# Nanobody swaps against FlgB

The target is the bacterial flagellar basal body rod protein FlgB.

Target sequence: MNFNLWSSDVLKIIQKGIDTAALRQKVIANNVANINTPGFKRSEVTFEENLKKALQEKSTPSQGITLGEVTPRVIRDGRTTMRNDLNNVDLDIEMLNLSSNQIKYNGLVQLLSDRYSTMRYIINEGRR

Starting nanobody, numbered sequentially along the chain: QVQLQESGGGLVQAGGSLRLSCTVSGRIYSWDIMGWFRQAAGKGREFVAAMVWNGDGAYHTDSVKGRFTISKDSAKNTMYLQMNSLKPEDTAVYYCAHDPNFGGYFSEKNFDNWGQGTQVTVSS

Predicted structure:
Amino acid sequence: MNFNLWSSDVLKIIQKGIDTAALRQKVIANNVANINTPGFKRSEVTFEENLKKALQEKSTPSQGITLGEVTPRVIRDGRTTMRNDLNNVDLDIEMLNLSSNQIKYNGLVQLLSDRYSTMRYIINEGRR
Amino acid sequence: QVQLQESGGGLVQAGGSLRLSCTVSGRIYSWDIMGWFRQAAGKGREFVAAMVWNGDGAYHTDSVKGRFTISKDSAKNTMYLQMNSLKPEDTAVYYCAHDPNFGGYFSEKNFDNWGQGTQVTVSS
Repeated sequence: MNFNLWSSDVLKIIQKGIDTAALRQKVIANNVANINTPGFKRSEVTFEENLKKALQEKSTPSQGITLGEVTPRVIRDGRTTMRNDLNNVDLDIEMLNLSSNQIKYNGLVQLLSDRYSTMRYIINEGRR
Repeated sequence: QVQLQESGGGLVQAGGSLRLSCTVSGRIYSWDIMGWFRQAAGKGREFVAAMVWNGDGAYHTDSVKGRFTISKDSAKNTMYLQMNSLKPEDTAVYYCAHDPNFGGYFSEKNFDNWGQGTQVTVSS
């Protein structure tokens, strides 16, 4: 039967988190590249909030969203700033986000690697 | 849960310096964002500075840039706010705050855990 269902969901969530962090890096880089583009509005990536909501709801199949279906989304931040050129990119904020995202990416990659190594060890020991 | 405790507030003359401390206990991840806010009497809470817990990112609001520096001592699990060239308008209760970074981006609205605050009074 489905004795590994829990492990499959966890691995999917970790992998989606890695994909989200990779996408977020590209979005941040695009924001920084446009720091001097008049009228430019930065974008950001959401995922973790939607995952938190899905985990807090005791979702039934009839309610629609499962943990495996939560995906990252790129959204535009249309808020204005004090800049005269209507650009809302702040380099210090973008670099703060980049730093946090790089640390999160590295941590998730390590977590996935540890779980994969554990699975390979169990399989190999079972054949010995 | 993360628990936060501020210290280091007090009375200081204009032009002087203070260093605030925020001791962090509980589980905090390297990518979490820590921040300082302040609230003057009769006003709303305003953002001062933020940093990634174990990263290089830091951001200071324009009114304190060049005068205030956010930093951390990893060995002591303590965040600091070094405040130099203090002005009477810096008088406020200062709060440290924690954002578990569920949004994946910095916003002043994302901070969901707060210390009790420490009073800073700058006399003219």

All structures and changes in binding here come from computation, not from measurement.

## Candidate 1: p.Trp31Tyr/p.Gly57Pro/p.Gly103Asn

Problem: How does a swap in each of the binder's three CDR loops affect the starting design?

Solution: The candidate ranks far worse than the parent, meaning the best design so far. Binder Trp31 lies against target Ile103 and Lys104, while both glycines only graze the target. The variant cannot be placed reliably, and no single swap can be blamed.

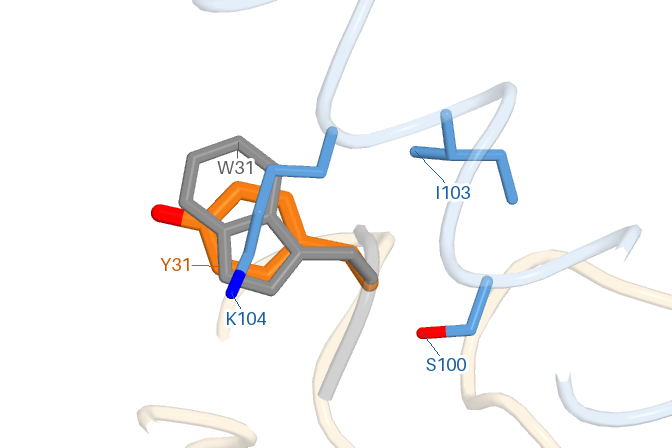
Close-up of p.Trp31Tyr with target Ser100, Ile103 and Lys104, showing the old side chain in gray, the new one in orange and target residues in blue. In every panel, a dashed line is a polar contact in that particular model; the description keeps to bonds found in a majority of the models.

## Candidate 2: p.Met51Trp/p.Gly57Met/p.Tyr105Asp

Problem: What follows from two larger CDR2 residues and an acid in CDR3?

Solution: A far weaker binder is expected, with no dependable pose. In the parent, Met51 and Gly57 brush target Leu96, and Tyr105 rests on target Glu44. Aspartate could repel that glutamate, though crowding in CDR2 is also possible.

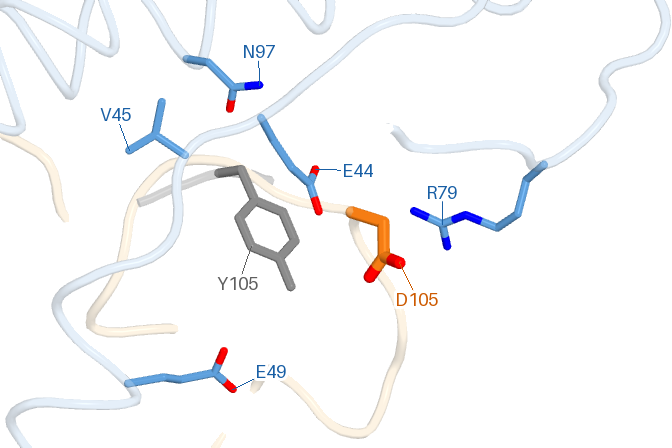
The p.Tyr105Asp swap with target Glu44, Val45 and Asn97.

## Candidate 3: p.Asn54Gly

Problem: What happens when this CDR2 asparagine loses its side chain?

Solution: The design ranks far worse and has no reliable pose. Binder Asn54 hardly reaches target Ile103, so contacts do not explain the loss; it may help shape its own loop.

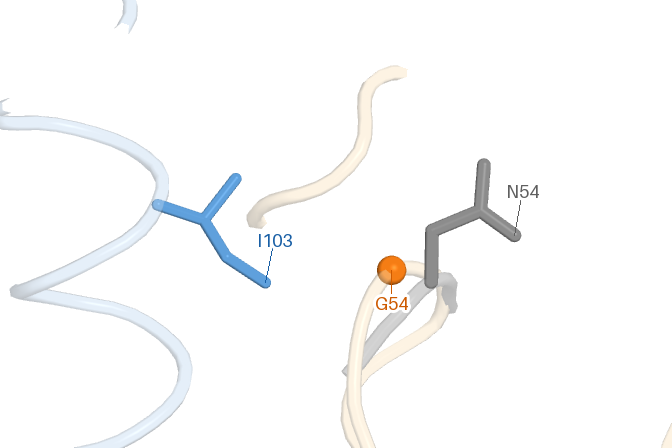
The p.Asn54Gly swap beside target Ile103.

## Candidate 4: p.Ser30Gly

Problem: How does glycine fare at this CDR1 position?

Solution: This candidate is expected to be a far stronger binder and becomes the parent. Old and new residues alike only skim target Ile103, leaving the gain unexplained by their contacts. Glycine may let the loop adopt a more suitable shape.

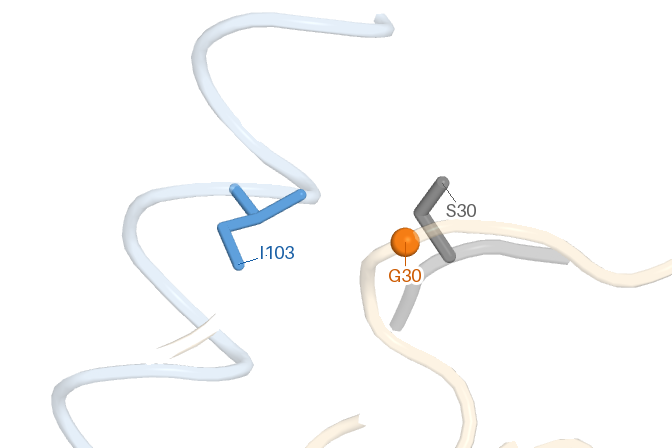
The p.Ser30Gly swap beside target Ile103.

## Candidate 5: p.Trp31Tyr

Problem: What does exchanging one aromatic for another do in CDR1?

Solution: The ranking is about unchanged, so the parent stays. Like tryptophan, binder Tyr31 covers target Ser100, Ile103 and Lys104 and hydrogen-bonds to Ser100 through its backbone. One ring seems sufficient for this helical patch.

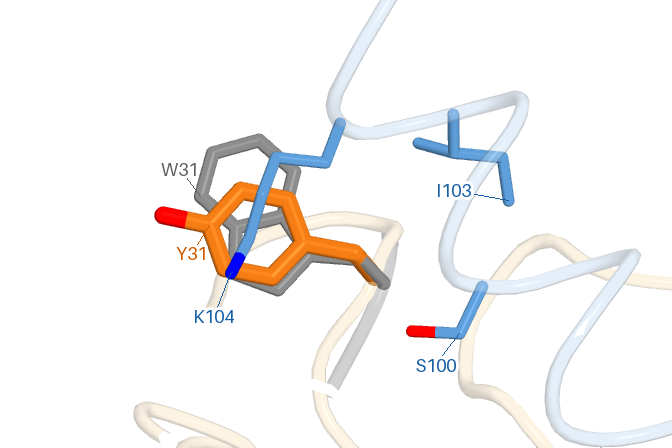
The p.Trp31Tyr swap with target Ser100, Ile103 and Lys104.

## Candidate 6: p.Phe102Gly

Problem: How does removing this CDR3 ring affect the design?

Solution: It ranks far worse. Binder Phe102 lies against target Glu48 and Lys52, with a backbone hydrogen bond to Lys104, whereas glycine only grazes target Asn97. The pose moves, and binder Asn101 loses its bond to target Ser100. New contacts with target Asn97 and Arg42 apparently cannot replace a side chain that steadies the loop.

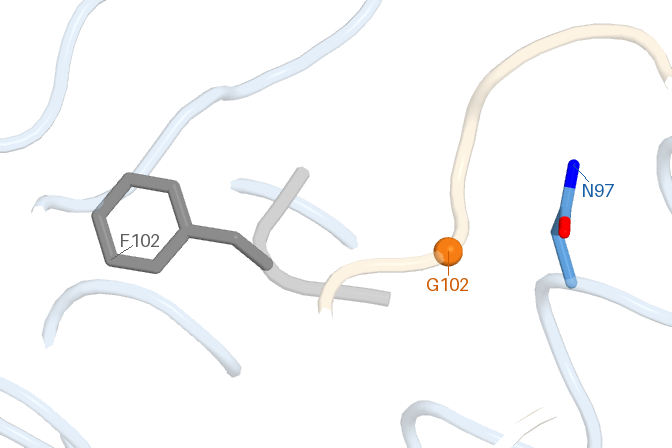
The p.Phe102Gly swap with target Asn97.

## Candidate 7: p.Ile33Leu/p.Asn101Asp/p.Gly104His

Problem: What comes of combining one CDR1 swap with two in CDR3?

Solution: The result is expected to be a far weaker binder, and its placement is uncertain. In the parent, Ile33 meets target Leu96, Asn101 hydrogen-bonds to target Ser100, and Gly104 skims target Arg24, Asn97 and Lys104. Added charge or bulk in CDR3 could be responsible, but the swaps are not separated.

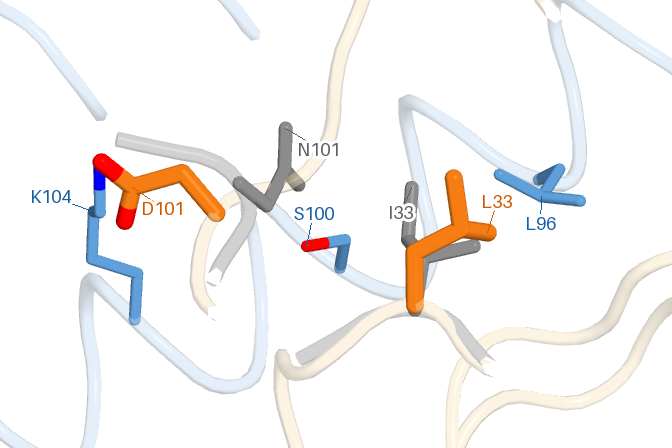
The p.Asn101Asp/p.Ile33Leu swaps with target Leu96, Ser100 and Lys104.

## Candidate 8: p.Tyr105Arg

Problem: How does arginine compare with tyrosine in CDR3?

Solution: Arginine ranks far worse. In this parent, Tyr105 hydrogen-bonds to target Arg24 and the Val45 backbone while nestling among Ile28, Glu44 and Asn97. Arginine leaves that site for a salt bridge with target Asp77, near the like charges of Arg42 and Arg79. Binder Phe102 and Phe106 also lose contacts, suggesting that tyrosine anchors the loop.

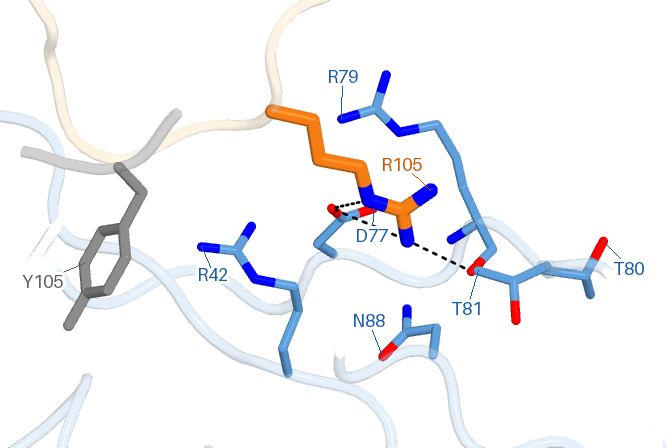
The p.Tyr105Arg swap with target Arg42, Asp77 and Arg79.

## Candidate 9: p.Gly103Asn

Problem: What does adding an amide side chain to CDR3 do?

Solution: Predicted binding stays about level, and the parent is kept. Binder Gly103 brushes target Arg24 and Glu48, while asparagine hydrogen-bonds to Arg24 through its backbone. That bond needs no particular side chain, and the amide seems to add little.

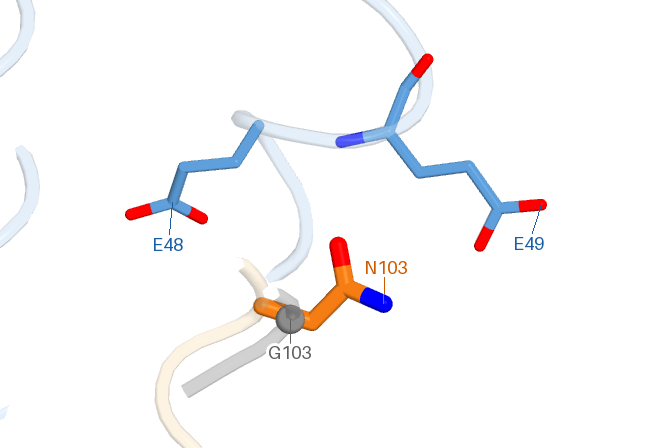
The p.Gly103Asn swap with target Glu48 and Glu49.

## Candidate 10: p.Tyr59Asp

Problem: How does an acid fare in place of this CDR2 tyrosine?

Solution: Expect a far weaker binder, with no trustworthy pose. Binder Tyr59 rests on target Asp92 and Ile93. Aspartate probably gives up nonpolar contact with the isoleucine while bringing two negative charges together.

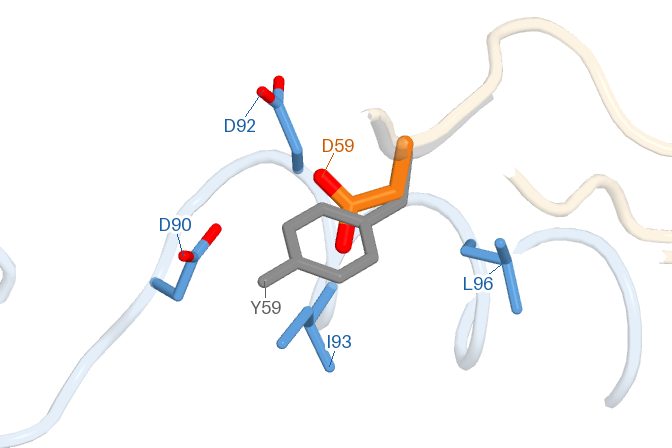
The p.Tyr59Asp swap with target Asp92, Ile93 and Leu96.

## Candidate 11: p.Trp31Tyr/p.Tyr59Ile/p.Ser107Arg

Problem: What do a smaller ring, a branched side chain and a positive charge do together?

Solution: The candidate ranks better, and all three swaps pass into the new parent. Binder Tyr31 keeps tryptophan's contacts, and Ile59 adds target Leu96 to Asp92 and Ile93. Where Ser107 had no lasting contact, arginine forms a salt bridge with target Glu44 and leans on Arg79, despite the like charges of Arg79 and Arg42. Binder Tyr105 loses touch with target Ile28. Since p.Trp31Tyr alone is neutral, the gain probably involves one or both of the others.

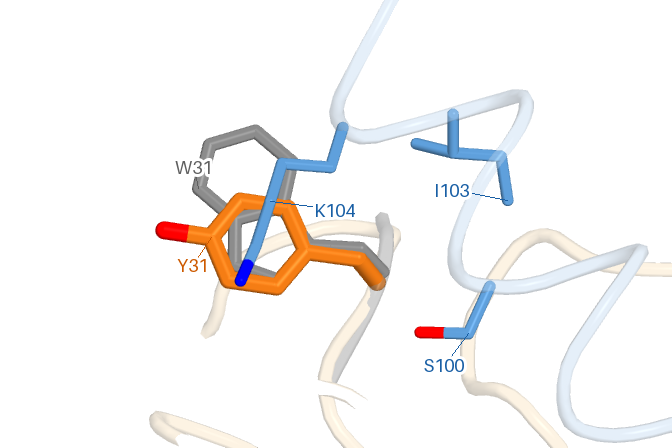
The p.Trp31Tyr swap with target Ser100, Ile103 and Lys104.

## Candidate 12: p.Tyr105Gln

Problem: How does a neutral amide compare with the CDR3 tyrosine?

Solution: It ranks far worse. Glutamine meets only target Arg42, abandoning tyrosine's hydrogen bonds to Arg24 and Val45. Binder Asp56, Phe102 and Gly103 lose backbone bonds to target Ser99, Lys104 and Arg24, respectively. Hydrogen-bonding ability without the rigid ring appears insufficient.

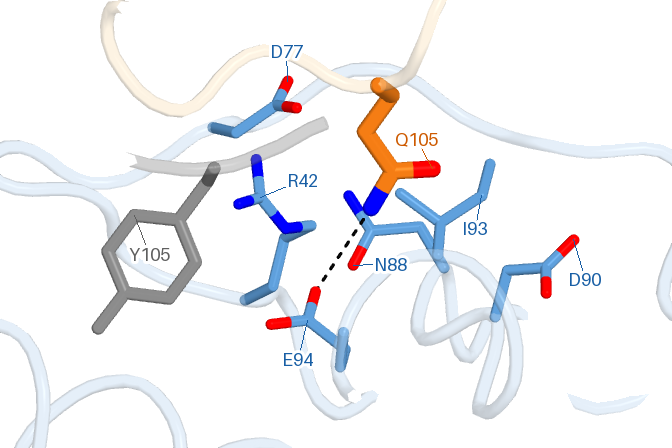
The p.Tyr105Gln swap with target Arg42, Asp77 and Asn88.

## Candidate 13: p.Gly104Tyr

Problem: What happens when this CDR3 glycine becomes aromatic?

Solution: The design is expected to be a weaker binder. Where glycine only skims the surface, tyrosine presses against target Arg24, Glu48 and Lys104 and hydrogen-bonds to the last. However, binder Tyr31 loses its bond to target Ser100, and Phe102 loses target Glu48 and Lys104. The ring seems to make room at its neighbors' expense.

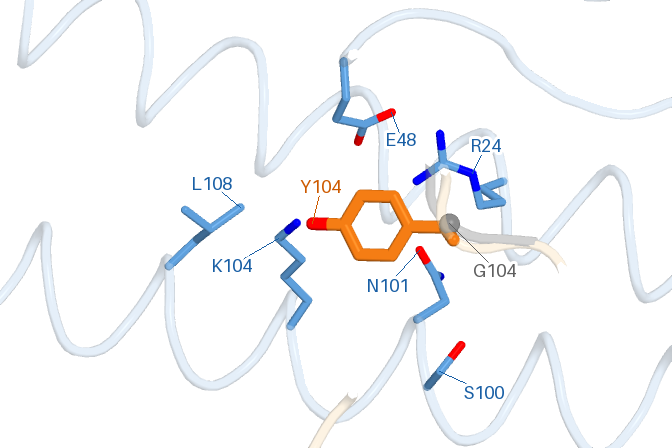
The p.Gly104Tyr swap with target Arg24, Glu48 and Lys104.

## Candidate 14: p.Tyr31Phe/p.Gly103Pro/p.Arg107Val

Problem: How do three nonpolar replacements fare together?

Solution: They rank far worse and yield no dependable pose. Phenylalanine retains a ring at binder position 31, but proline could disrupt Gly103's backbone bond to target Arg24, and valine cannot reproduce Arg107's salt bridge with target Glu44. Their separate effects are unknown.

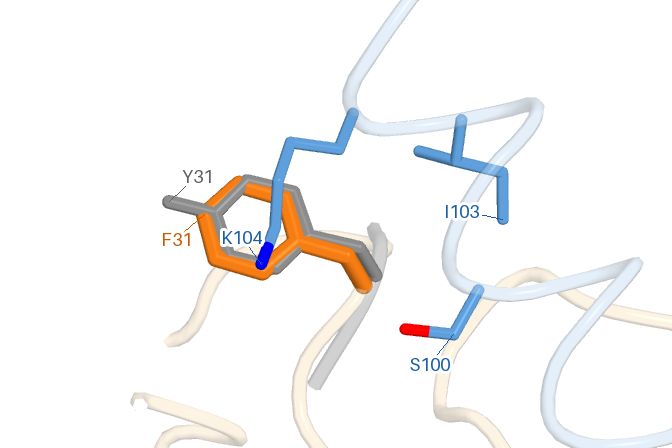
The p.Tyr31Phe swap with target Ser100, Ile103 and Lys104.

## Candidate 15: p.Tyr31Glu/p.Asn101Ile/p.Phe106Tyr

Problem: What follows from a CDR1 acid combined with two CDR3 changes?

Solution: A far weaker binder is expected, and it cannot be placed reliably. Glutamate removes the ring covering target Ile103, and isoleucine lacks the amide of binder Asn101, which bonds to target Ser100. Tyrosine adds a hydroxyl where binder Phe106 meets nonpolar target Ile93 and Leu96. Any of these could contribute.

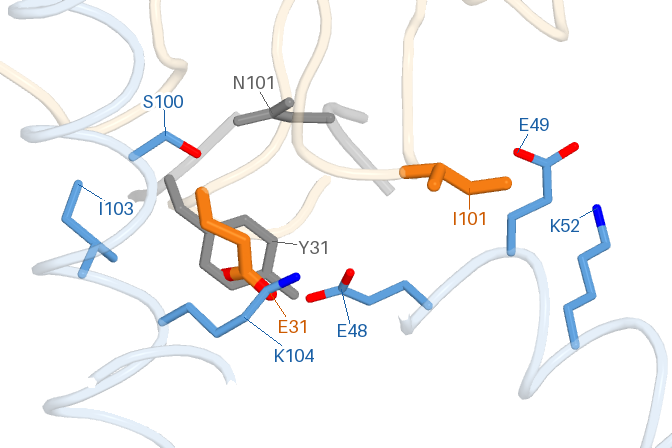
The p.Tyr31Glu/p.Asn101Ile swaps with target Ser100, Ile103 and Lys104.

## Candidate 16: p.Arg107Lys

Problem: Does the choice of positive side chain matter here?

Solution: The two rank about equally, so the parent keeps arginine. Lysine preserves the salt bridge with target Glu44, dropping both the contact with target Arg79 and the close approach to like charges. Either residue seems able to supply the charge.

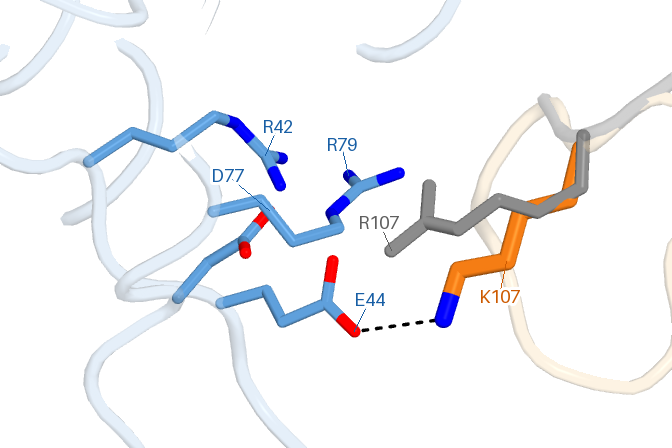
The p.Arg107Lys swap with target Arg42, Glu44 and Arg79.

## Candidate 17: p.Tyr31Phe/p.Ile33Leu/p.Phe102Ile

Problem: What do two CDR1 swaps and a CDR3 isoleucine do together?

Solution: Little changes in the ranking, and the parent stands. Binder Phe31 keeps tyrosine's contacts, and Leu33 still meets target Leu96. Binder Ile102 holds target Glu48 but loses Lys52 and the bond to Lys104. These positions appear to tolerate other sizable nonpolar residues, at least in combination.

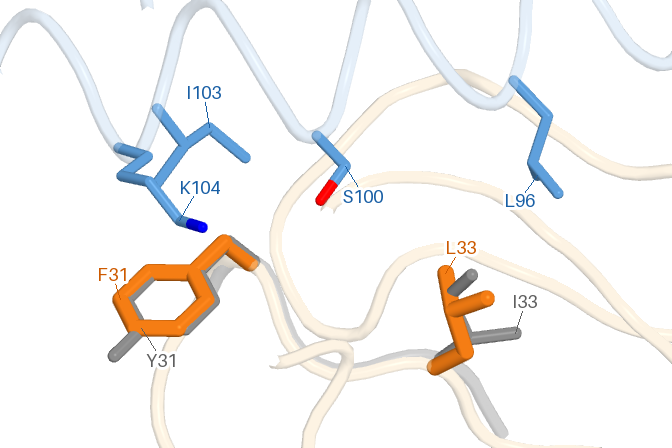
The p.Tyr31Phe/p.Ile33Leu swaps with target Leu96, Ser100, Ile103 and Lys104.

## Candidate 18: p.Tyr31Asp/p.Gly103Ser/p.Tyr105Met

Problem: What comes of replacing two tyrosines and a glycine?

Solution: This candidate ranks far worse, with no reliable pose. Aspartate removes the ring over target Ile103, and methionine cannot match Tyr105's hydrogen bonds to target Arg24 and Val45. Binder position 103 tolerates asparagine in an earlier parent, so serine seems the less likely cause, though it is not tested alone.

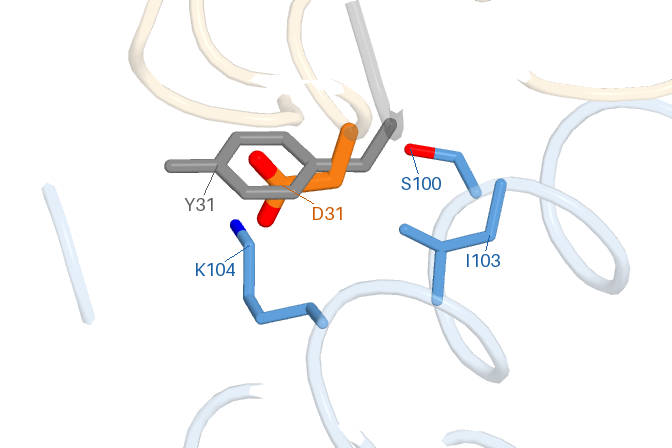
The p.Tyr31Asp swap with target Ser100, Ile103 and Lys104.

## The resulting design: p.Ser30Gly/p.Trp31Tyr/p.Tyr59Ile/p.Ser107Arg

Candidate 11 is the best overall. It ranks far better than the starting nanobody, and its interface is predicted with confidence.

Final sequence: QVQLQESGGGLVQAGGSLRLSCTVSGRIYGYDIMGWFRQAAGKGREFVAAMVWNGDGAIHTDSVKGRFTISKDSAKNTMYLQMNSLKPEDTAVYYCAHDPNFGGYFREKNFDNWGQGTQVTVSS

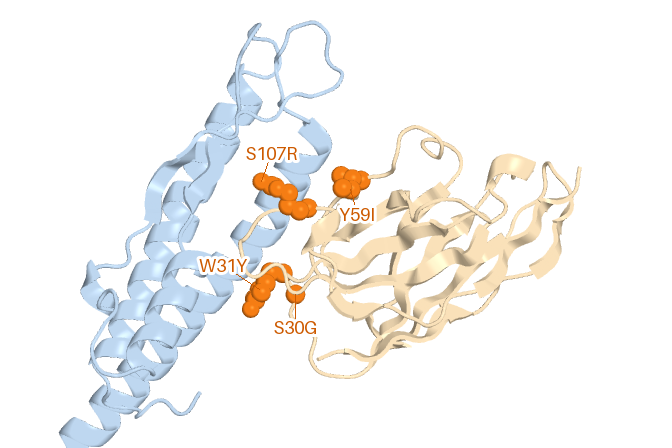
The whole final complex, with the target in pale blue, the binder in pale orange and side chains that differ from the start as orange spheres.

## What FlgB wants from a binder

The predictions favor nonpolar cover for the helical face bearing target Ile93, Leu96 and Ile103. Binder position 31 suits an aromatic ring, and position 33 isoleucine or leucine. Binder Val52, Ile59 and Phe106 gather around target Leu96, while binder Asp56 and Asn101 hydrogen-bond to target Ser99 and Ser100.

In CDR3, they favor keeping Tyr105, whose ring and hydrogen bonds engage target Arg24, Glu44 and Val45; every design replacing it ranks far worse. Binder position 102 suits a sizable nonpolar residue against target Glu48, and position 107 arginine or lysine opposite target Glu44.

The predictions also favor binder Gly30 and Asn54, although neither makes much contact. They argue against aspartate at binder position 59, glycine at 102 and bulk at 104. Acids at 31, replacements for Gly57 or Asn101, and proline at 103 deserve caution, but they appear only alongside other swaps.